What a glutamine-rich helical surface asks of an antibody: worked steps

The antibody covers a surface of the YlqD protein from Cyanobacteriota that has two characters. One part is helical and rich in glutamine, with a tryptophan and a valine nearby. The other is built from strands that mix valine, alanine and threonine with charged lysine, arginine and glutamate. A binder here meets polar, greasy and charged patches side by side.

Every structure and every outcome below is a model's computed estimate, reasonable perhaps, but not a laboratory measurement. Whether any of these antibodies really binds is unknown.

Target, YlqD protein: MDYVSSSLMLKRPVTVKAIVTTRWKEEVQVQLQGQIQQLDEQMQQIDMQGQRTIEEIQKKGASNPQIDNIKSQVNQKKSELLNKKNQLLQQLQQVQLLELDQEVVQAQMESFFRIEKGDNLVRKLNVEVVLRDGVVEEIRGEL

Starting antibody, heavy and light variable domains: VH: QVQLQQSGPGLVKPSGTLSLTCAVSGASVSGVFVWSWVRQSPGRGLEWIGGIAFGGSIAYSPSLKSRVTMSVDQPKNQFSLHLTSVTAADTAVYYCARQQSSRTYWGQGTLVTVSS VL: DIQLTQSPSSLSVSVGDRVTITCRASQAYSKSLAWYQQKPGKAPKLLLYAASKLESGVPSRFSGSGSGTDFTLTISSLQPEDFATYYCQHGDYRWFFGGGTKVEIK

Residues are numbered sequentially along each chain. H: marks the heavy chain and L: the light chain; target residues are called target. Each step mutates the best design so far, the current lead, which at first is the starting antibody.

Step 1. Two mutations enter the heavy chain: H:alanine 27 to isoleucine in CDR-H1 and H:serine 57 to glycine in CDR-H2. H:Ala27 only grazes target Gln90 and Gln94. H:Ser57 rests against target Ala107, and its side chain hydrogen-bonds to the backbone of Gln108. How does the pair compare with the starting antibody?

Prediction: The double mutant underperforms in silico, so the lead stays as it is. The model gives no trustworthy placement for the variant, so its new contacts cannot be read. Glycine has no side chain with which to make the serine's hydrogen bond, which may contribute, but the isoleucine's share cannot be separated.

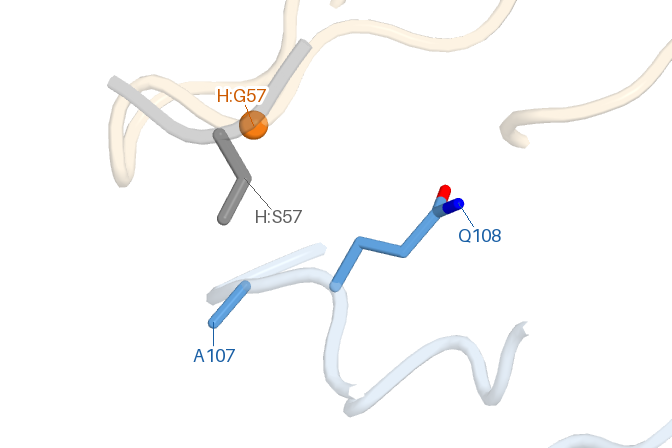
Close-up of H:serine 57 to glycine, old side chain gray and new one orange, with target Ala107 and Gln108 in blue. Each close-up shows one of several predicted models, with close polar atoms joined by dashes; the text goes by what most predictions agree on, which may be fewer bonds.

Step 2. H:valine 34 to isoleucine is a single mutation in CDR-H1. The valine sits against target Val105, one greasy side chain on another. What does a slightly larger greasy side chain do?

Prediction: It underperforms in silico, and H:Val34 is kept. The interface of the variant is not resolved with confidence. Greasiness is preserved, so the likelier problem is size: the extra carbon may not fit.

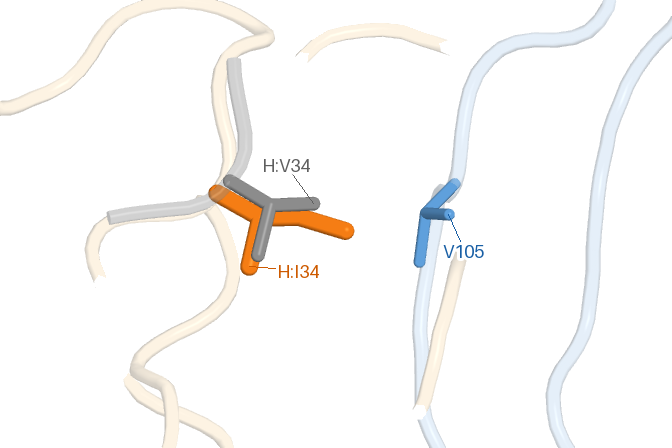
Close-up of H:valine 34 to isoleucine near target Val105, with the variant laid onto the earlier design's pose.

Step 3. CDR-H1 takes two mutations, H:glycine 26 to valine and H:serine 28 to leucine. H:Gly26 has no steady contact with the target. H:Ser28 lies lightly among target Gln87, Gln90, Gln91 and Gln94. Does more greasy surface help beside these glutamines?

Prediction: Compared with the current lead, this pair underperforms in silico and is not carried forward. Its pose is too uncertain to list contacts. Leucine cannot hydrogen-bond through its side chain and so seems a poor match for a polar glutamine patch, though the valine may be equally responsible.

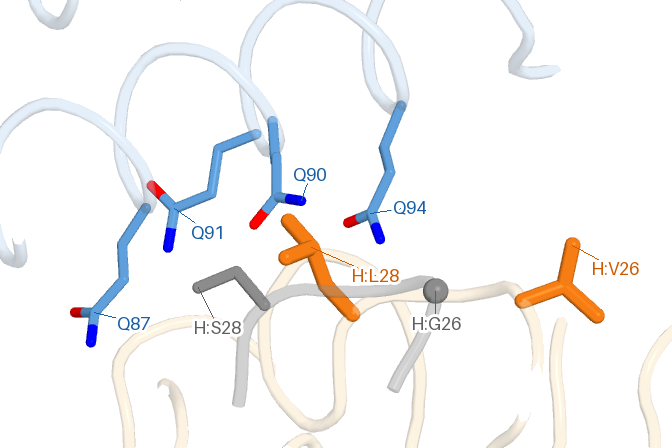
Close-up of H:serine 28 to leucine and H:glycine 26 to valine, with target Gln87, Gln90, Gln91 and Gln94.

Step 4. One mutation falls on each chain: H:phenylalanine 54 to isoleucine in CDR-H2 and L:glutamine 27 to histidine in CDR-L1. H:Phe54 makes only slight contact with target Val105 and Gln106. L:Gln27 lies against target Arg123, and its side chain hydrogen-bonds to that residue's backbone. Can both be exchanged?

Prediction: Together they underperform in silico, leaving the lead unchanged. No dependable contacts are available for either new residue. Histidine may not reproduce the glutamine's hydrogen bond, but the loss of the aromatic ring at H:54 is an equally open explanation.

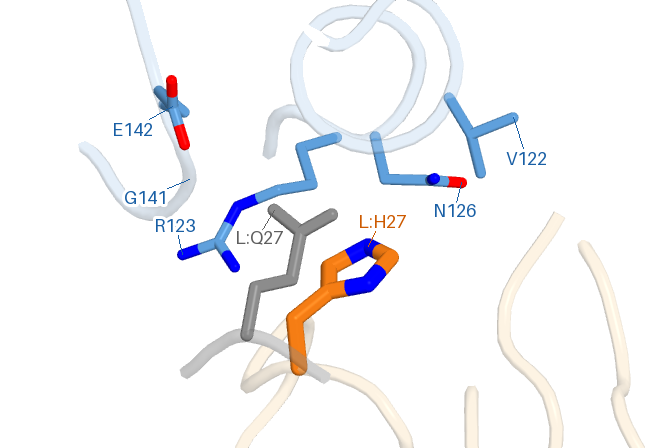
Close-up of L:glutamine 27 to histidine, with target Val122, Arg123, Asn126, Gly141 and Glu142.

Step 5. L:aspartate 92 to serine removes a negative charge from CDR-L3. The aspartate packs against target Lys17 and forms a salt bridge with it, while also lying near the like-charged target Glu103. Which matters more, the attraction or the repulsion?

Prediction: The serine variant underperforms in silico, and L:Asp92 remains. The model does not settle on a reliable pose for it. The simplest inference is that losing the salt bridge to Lys17 costs more than easing the repulsion from Glu103 returns.

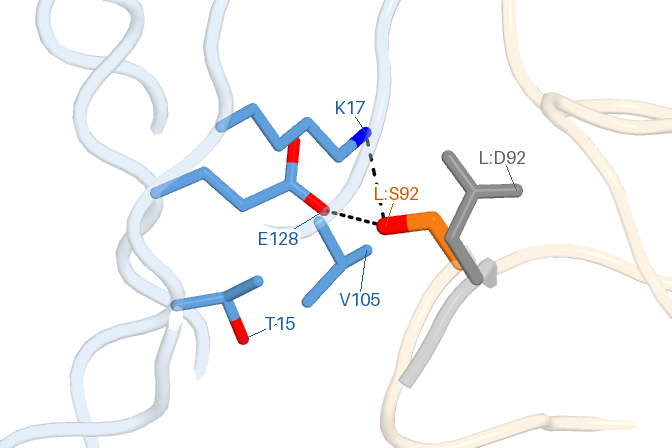
Close-up of L:aspartate 92 to serine, with target Thr15, Lys17, Val105 and Glu128.

Step 6. H:glycine 31 to tyrosine places a large aromatic side chain in CDR-H1, where the glycine just brushes target Gln91. Is there room for it to add contact?

Prediction: Tyrosine underperforms in silico here, so the glycine stays. The variant's contacts remain unknown for want of a confident pose. Bulk is the probable difficulty, since glycine occupies almost no space.

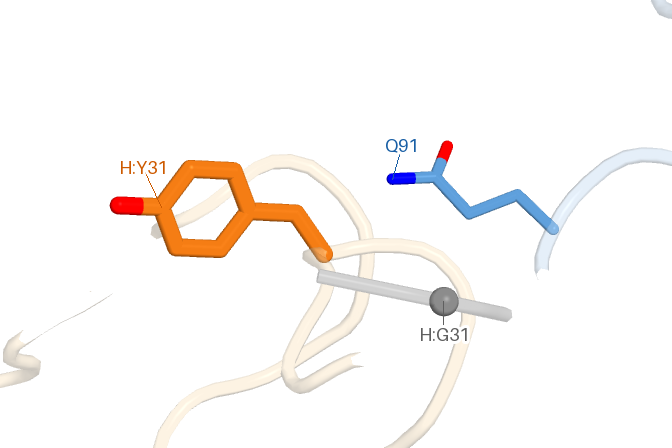
Close-up of H:glycine 31 to tyrosine near target Gln91, with the variant laid onto the earlier design's pose.

Step 7. H:glycine 31 to tyrosine is tried again, now joined by H:serine 101 to leucine in CDR-H3. H:Ser101 lightly touches target Gln102 and Glu103; H:Gly31 still just brushes Gln91. Does the second mutation change the picture?

Prediction: The combination also underperforms in silico against the current lead, which is retained. Again the modelled interface is too unsure to read. Leucine offers no polar group to Gln102 or Glu103, but the tyrosine already falls short by itself, so this step says little about H:101.

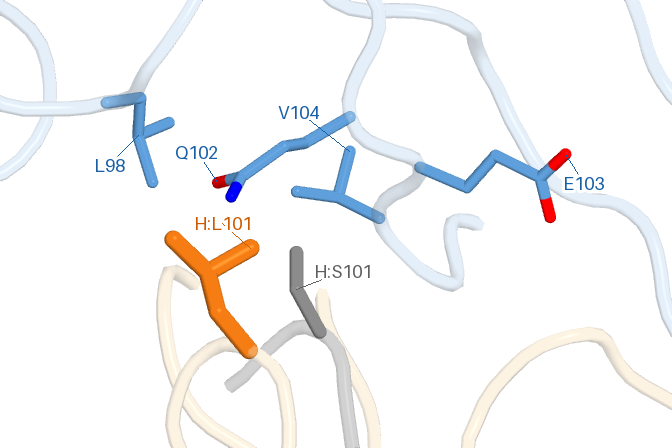
Close-up of H:serine 101 to leucine, with target Leu98, Gln102, Glu103 and Val104.

Step 8. H:serine 28 to leucine returns, paired with L:tyrosine 93 to valine in CDR-L3. The serine lies loosely among target Gln87, Gln90, Gln91 and Gln94. The tyrosine packs against target Thr15, Val105 and Gln108. Can a short greasy residue replace the tyrosine?

Prediction: This pair underperforms in silico and is set aside. There is no confident placement from which to judge the new contacts. Valine is much smaller than tyrosine and may fill the site poorly, but the leucine at H:28 clouds the answer.

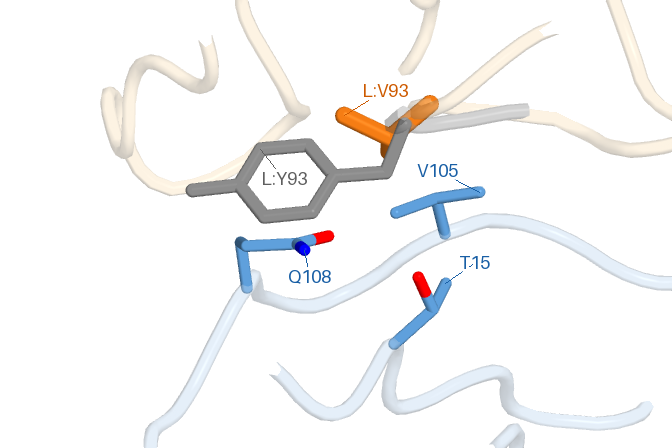
Close-up of L:tyrosine 93 to valine, with target Thr15, Val105 and Gln108.

Step 9. Two CDR-H1 residues become leucine: H:alanine 27 to leucine and H:phenylalanine 33 to leucine. H:Ala27 has faint contact with target Gln90 and Gln94, while H:Phe33 packs firmly on Gln94. Will leucine serve at both places?

Prediction: The double mutant underperforms in silico, and both original residues are kept. Its contacts cannot be stated reliably. Leucine lacks the flat ring that phenylalanine lays on Gln94, one possible reason; added bulk at H:27 is another.

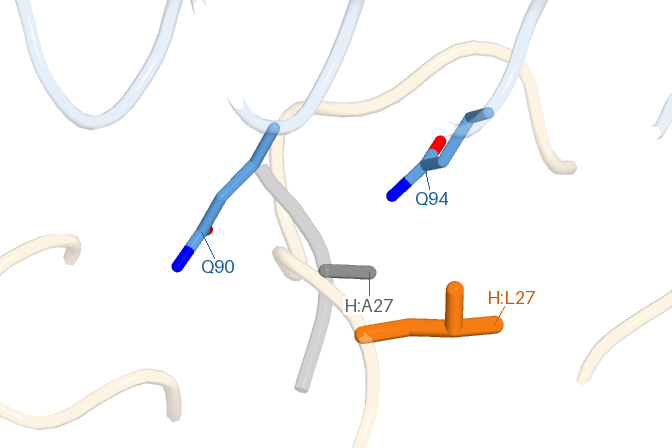
Close-up of H:alanine 27 to leucine, with target Gln90 and Gln94.

Step 10. H:phenylalanine 54 to tryptophan in CDR-H2 is combined with H:glutamine 100 to valine in CDR-H3. H:Phe54 hardly meets target Val105 and Gln106; H:Gln100 is similarly marginal at target Leu98 and Gln102. What follows from a larger ring at one site and a smaller, greasy side chain at the other?

Prediction: The pair outperforms the starting antibody in silico by a large margin and becomes the current lead. H:Trp54 now packs on target Trp24, Val28 and Gln106, whereas H:Val100 has only light contact with Leu98 and Val104. Elsewhere, H:Gln74 packs on and hydrogen-bonds to Gln87, and H:Arg103 forms a salt bridge with Glu99; the backbone hydrogen bond from H:Ser30 to Gln91 and the packing of H:Ser57 on Ala107 disappear. The broad aromatic contact of H:Trp54 is a plausible main source of the gain, though the two mutations are not tested apart.

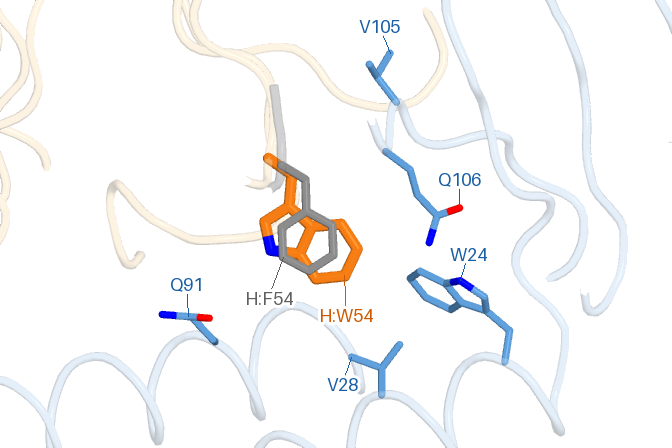
Close-up of H:phenylalanine 54 to tryptophan, with target Trp24, Val28, Gln91, Val105 and Gln106.

Step 11. The light chain takes L:serine 52 to aspartate in CDR-L2 and L:tryptophan 95 to methionine in CDR-L3. Neither original residue has a steady contact with the target. Can such mutations matter?

Prediction: They do: the pair outperforms the previous lead in silico and replaces it. Neither new residue touches the target steadily either. H:Ser57 regains its packing on Ala107, but the contacts do not explain the improvement, nor show which mutation brings it.

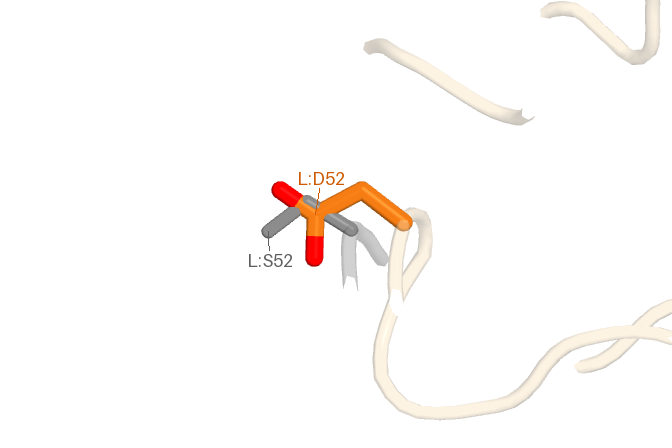
Close-up of L:serine 52 to aspartate; no target residue is close enough to be drawn.

Step 12. L:tyrosine 93 to leucine revisits the CDR-L3 residue that packs on target Thr15, Val105 and Gln108. This time it changes alone. How does leucine compare with tyrosine?

Prediction: Leucine outperforms tyrosine in silico, and this variant is the new current lead. L:Leu93 keeps the packing on Val105 and Gln108 and gives up Thr15, while H:Ser57 adds packing on Gln108. A likely reason is that a mid-sized greasy side chain suits Val105 well without needing a ring.

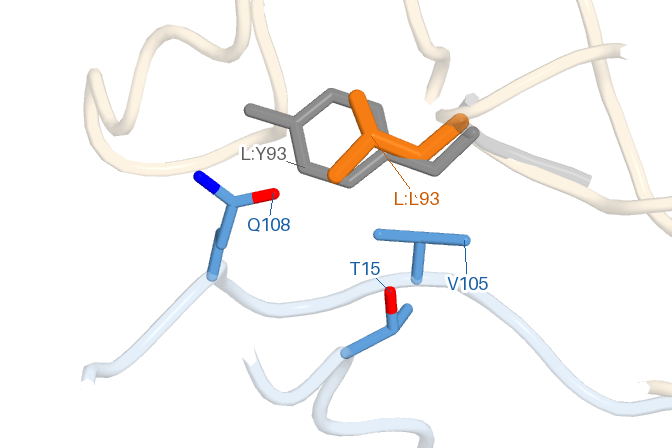
Close-up of L:tyrosine 93 to leucine, with target Thr15, Val105 and Gln108.

Step 13. L:tyrosine 29 to aspartate exchanges a ring for a negative charge in CDR-L1. The tyrosine packs on target Asn126, Val127 and Glu128. Does charge do as well as packing?

Prediction: It matches the current lead in silico, neither clearly ahead nor behind, and is not carried forward. L:Asp29 gains a salt bridge with target Arg140 but sits near like-charged Glu128. L:Asp1 and L:Ser32 gain hydrogen bonds, to Val122 and Lys17, while L:Gln27 loses its contacts with Arg123 and L:Lys31 its packing on Arg140. Gains and losses plausibly cancel.

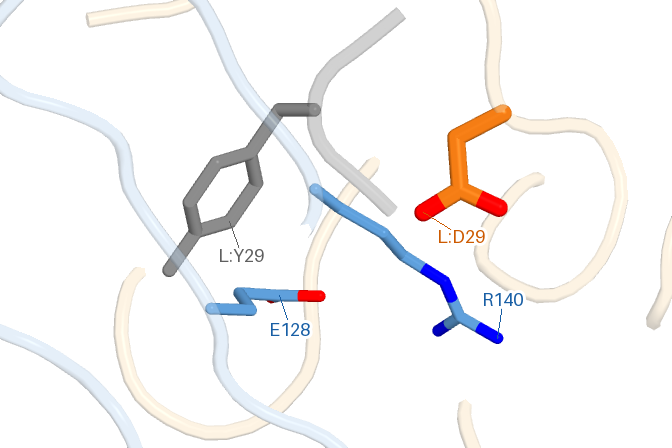
Close-up of L:tyrosine 29 to aspartate, with target Glu128 and Arg140 and the old binder laid onto the new pose.

Step 14. H:arginine 103 to asparagine removes a positive charge from CDR-H3. In the current lead the arginine has only a light touch on target Gln102; the salt bridge to Glu99 seen in step 10 is no longer listed. Is the charge dispensable?

Prediction: Asparagine underperforms in silico, so H:Arg103 stays. H:Asn103 has no steady target contact, and L:Lys31 loses its packing on Arg140, although H:Ala53 packs on Val105 and L:Tyr49 hydrogen-bonds to Glu99. Loss of a positive charge near acidic target residues may count, but the contacts explain the result only partly.

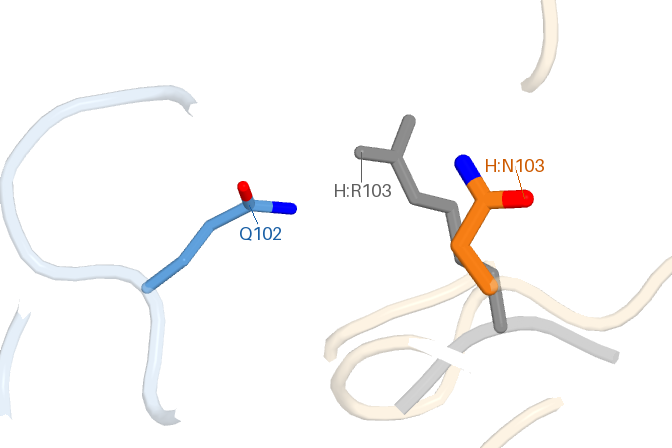
Close-up of H:arginine 103 to asparagine, with target Gln102.

The best design overall is therefore the one from step 12. It carries H:Trp54, H:Val100, L:Asp52, L:Leu93 and L:Met95, and it outperforms the starting antibody in silico by a large margin.

Final antibody, heavy and light variable domains: VH: QVQLQQSGPGLVKPSGTLSLTCAVSGASVSGVFVWSWVRQSPGRGLEWIGGIAWGGSIAYSPSLKSRVTMSVDQPKNQFSLHLTSVTAADTAVYYCARQVSSRTYWGQGTLVTVSS VL: DIQLTQSPSSLSVSVGDRVTITCRASQAYSKSLAWYQQKPGKAPKLLLYAADKLESGVPSRFSGSGSGTDFTLTISSLQPEDFATYYCQHGDLRMFFGGGTKVEIK

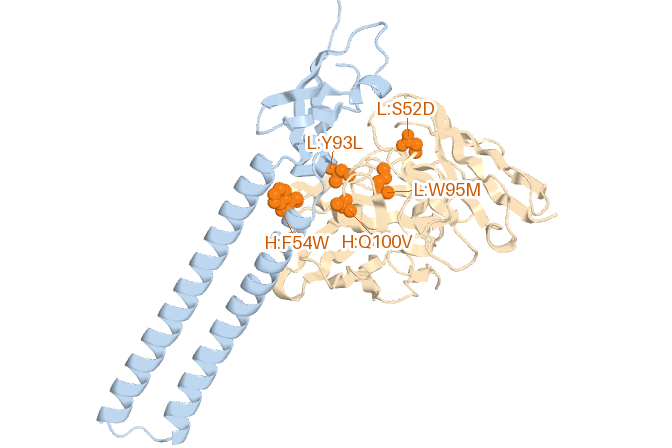
The whole final complex, target pale blue and binder pale orange, with the side chains that differ from the start as orange spheres.

What does this target want from a binder? The predictions favor a broad aromatic residue at H:54, reaching Trp24 and Val28, though its benefit is seen only together with H:Val100. They favor valine at H:34 over isoleucine and leucine at L:93 over tyrosine, both against Val105. Valine at L:93 is tested only beside another mutation, so it is less clearly excluded.

Charge is worth placing with care: the predictions favor a negative L:Asp92 facing Lys17 and a positive H:Arg103 near the acidic residues. At L:29, packing and a negative charge come out level. Near the glutamines, glycine at H:31 is favored over bulky tyrosine. Small, polar H:Ser28 also looks preferable to leucine, and keeping H:Ser57, L:Gln27 and H:Phe33 looks prudent, but those alternatives are tried only in pairs. Finally, L:Asp52 and L:Met95 are favored as a pair without touching the target, a reminder that contacts do not account for everything.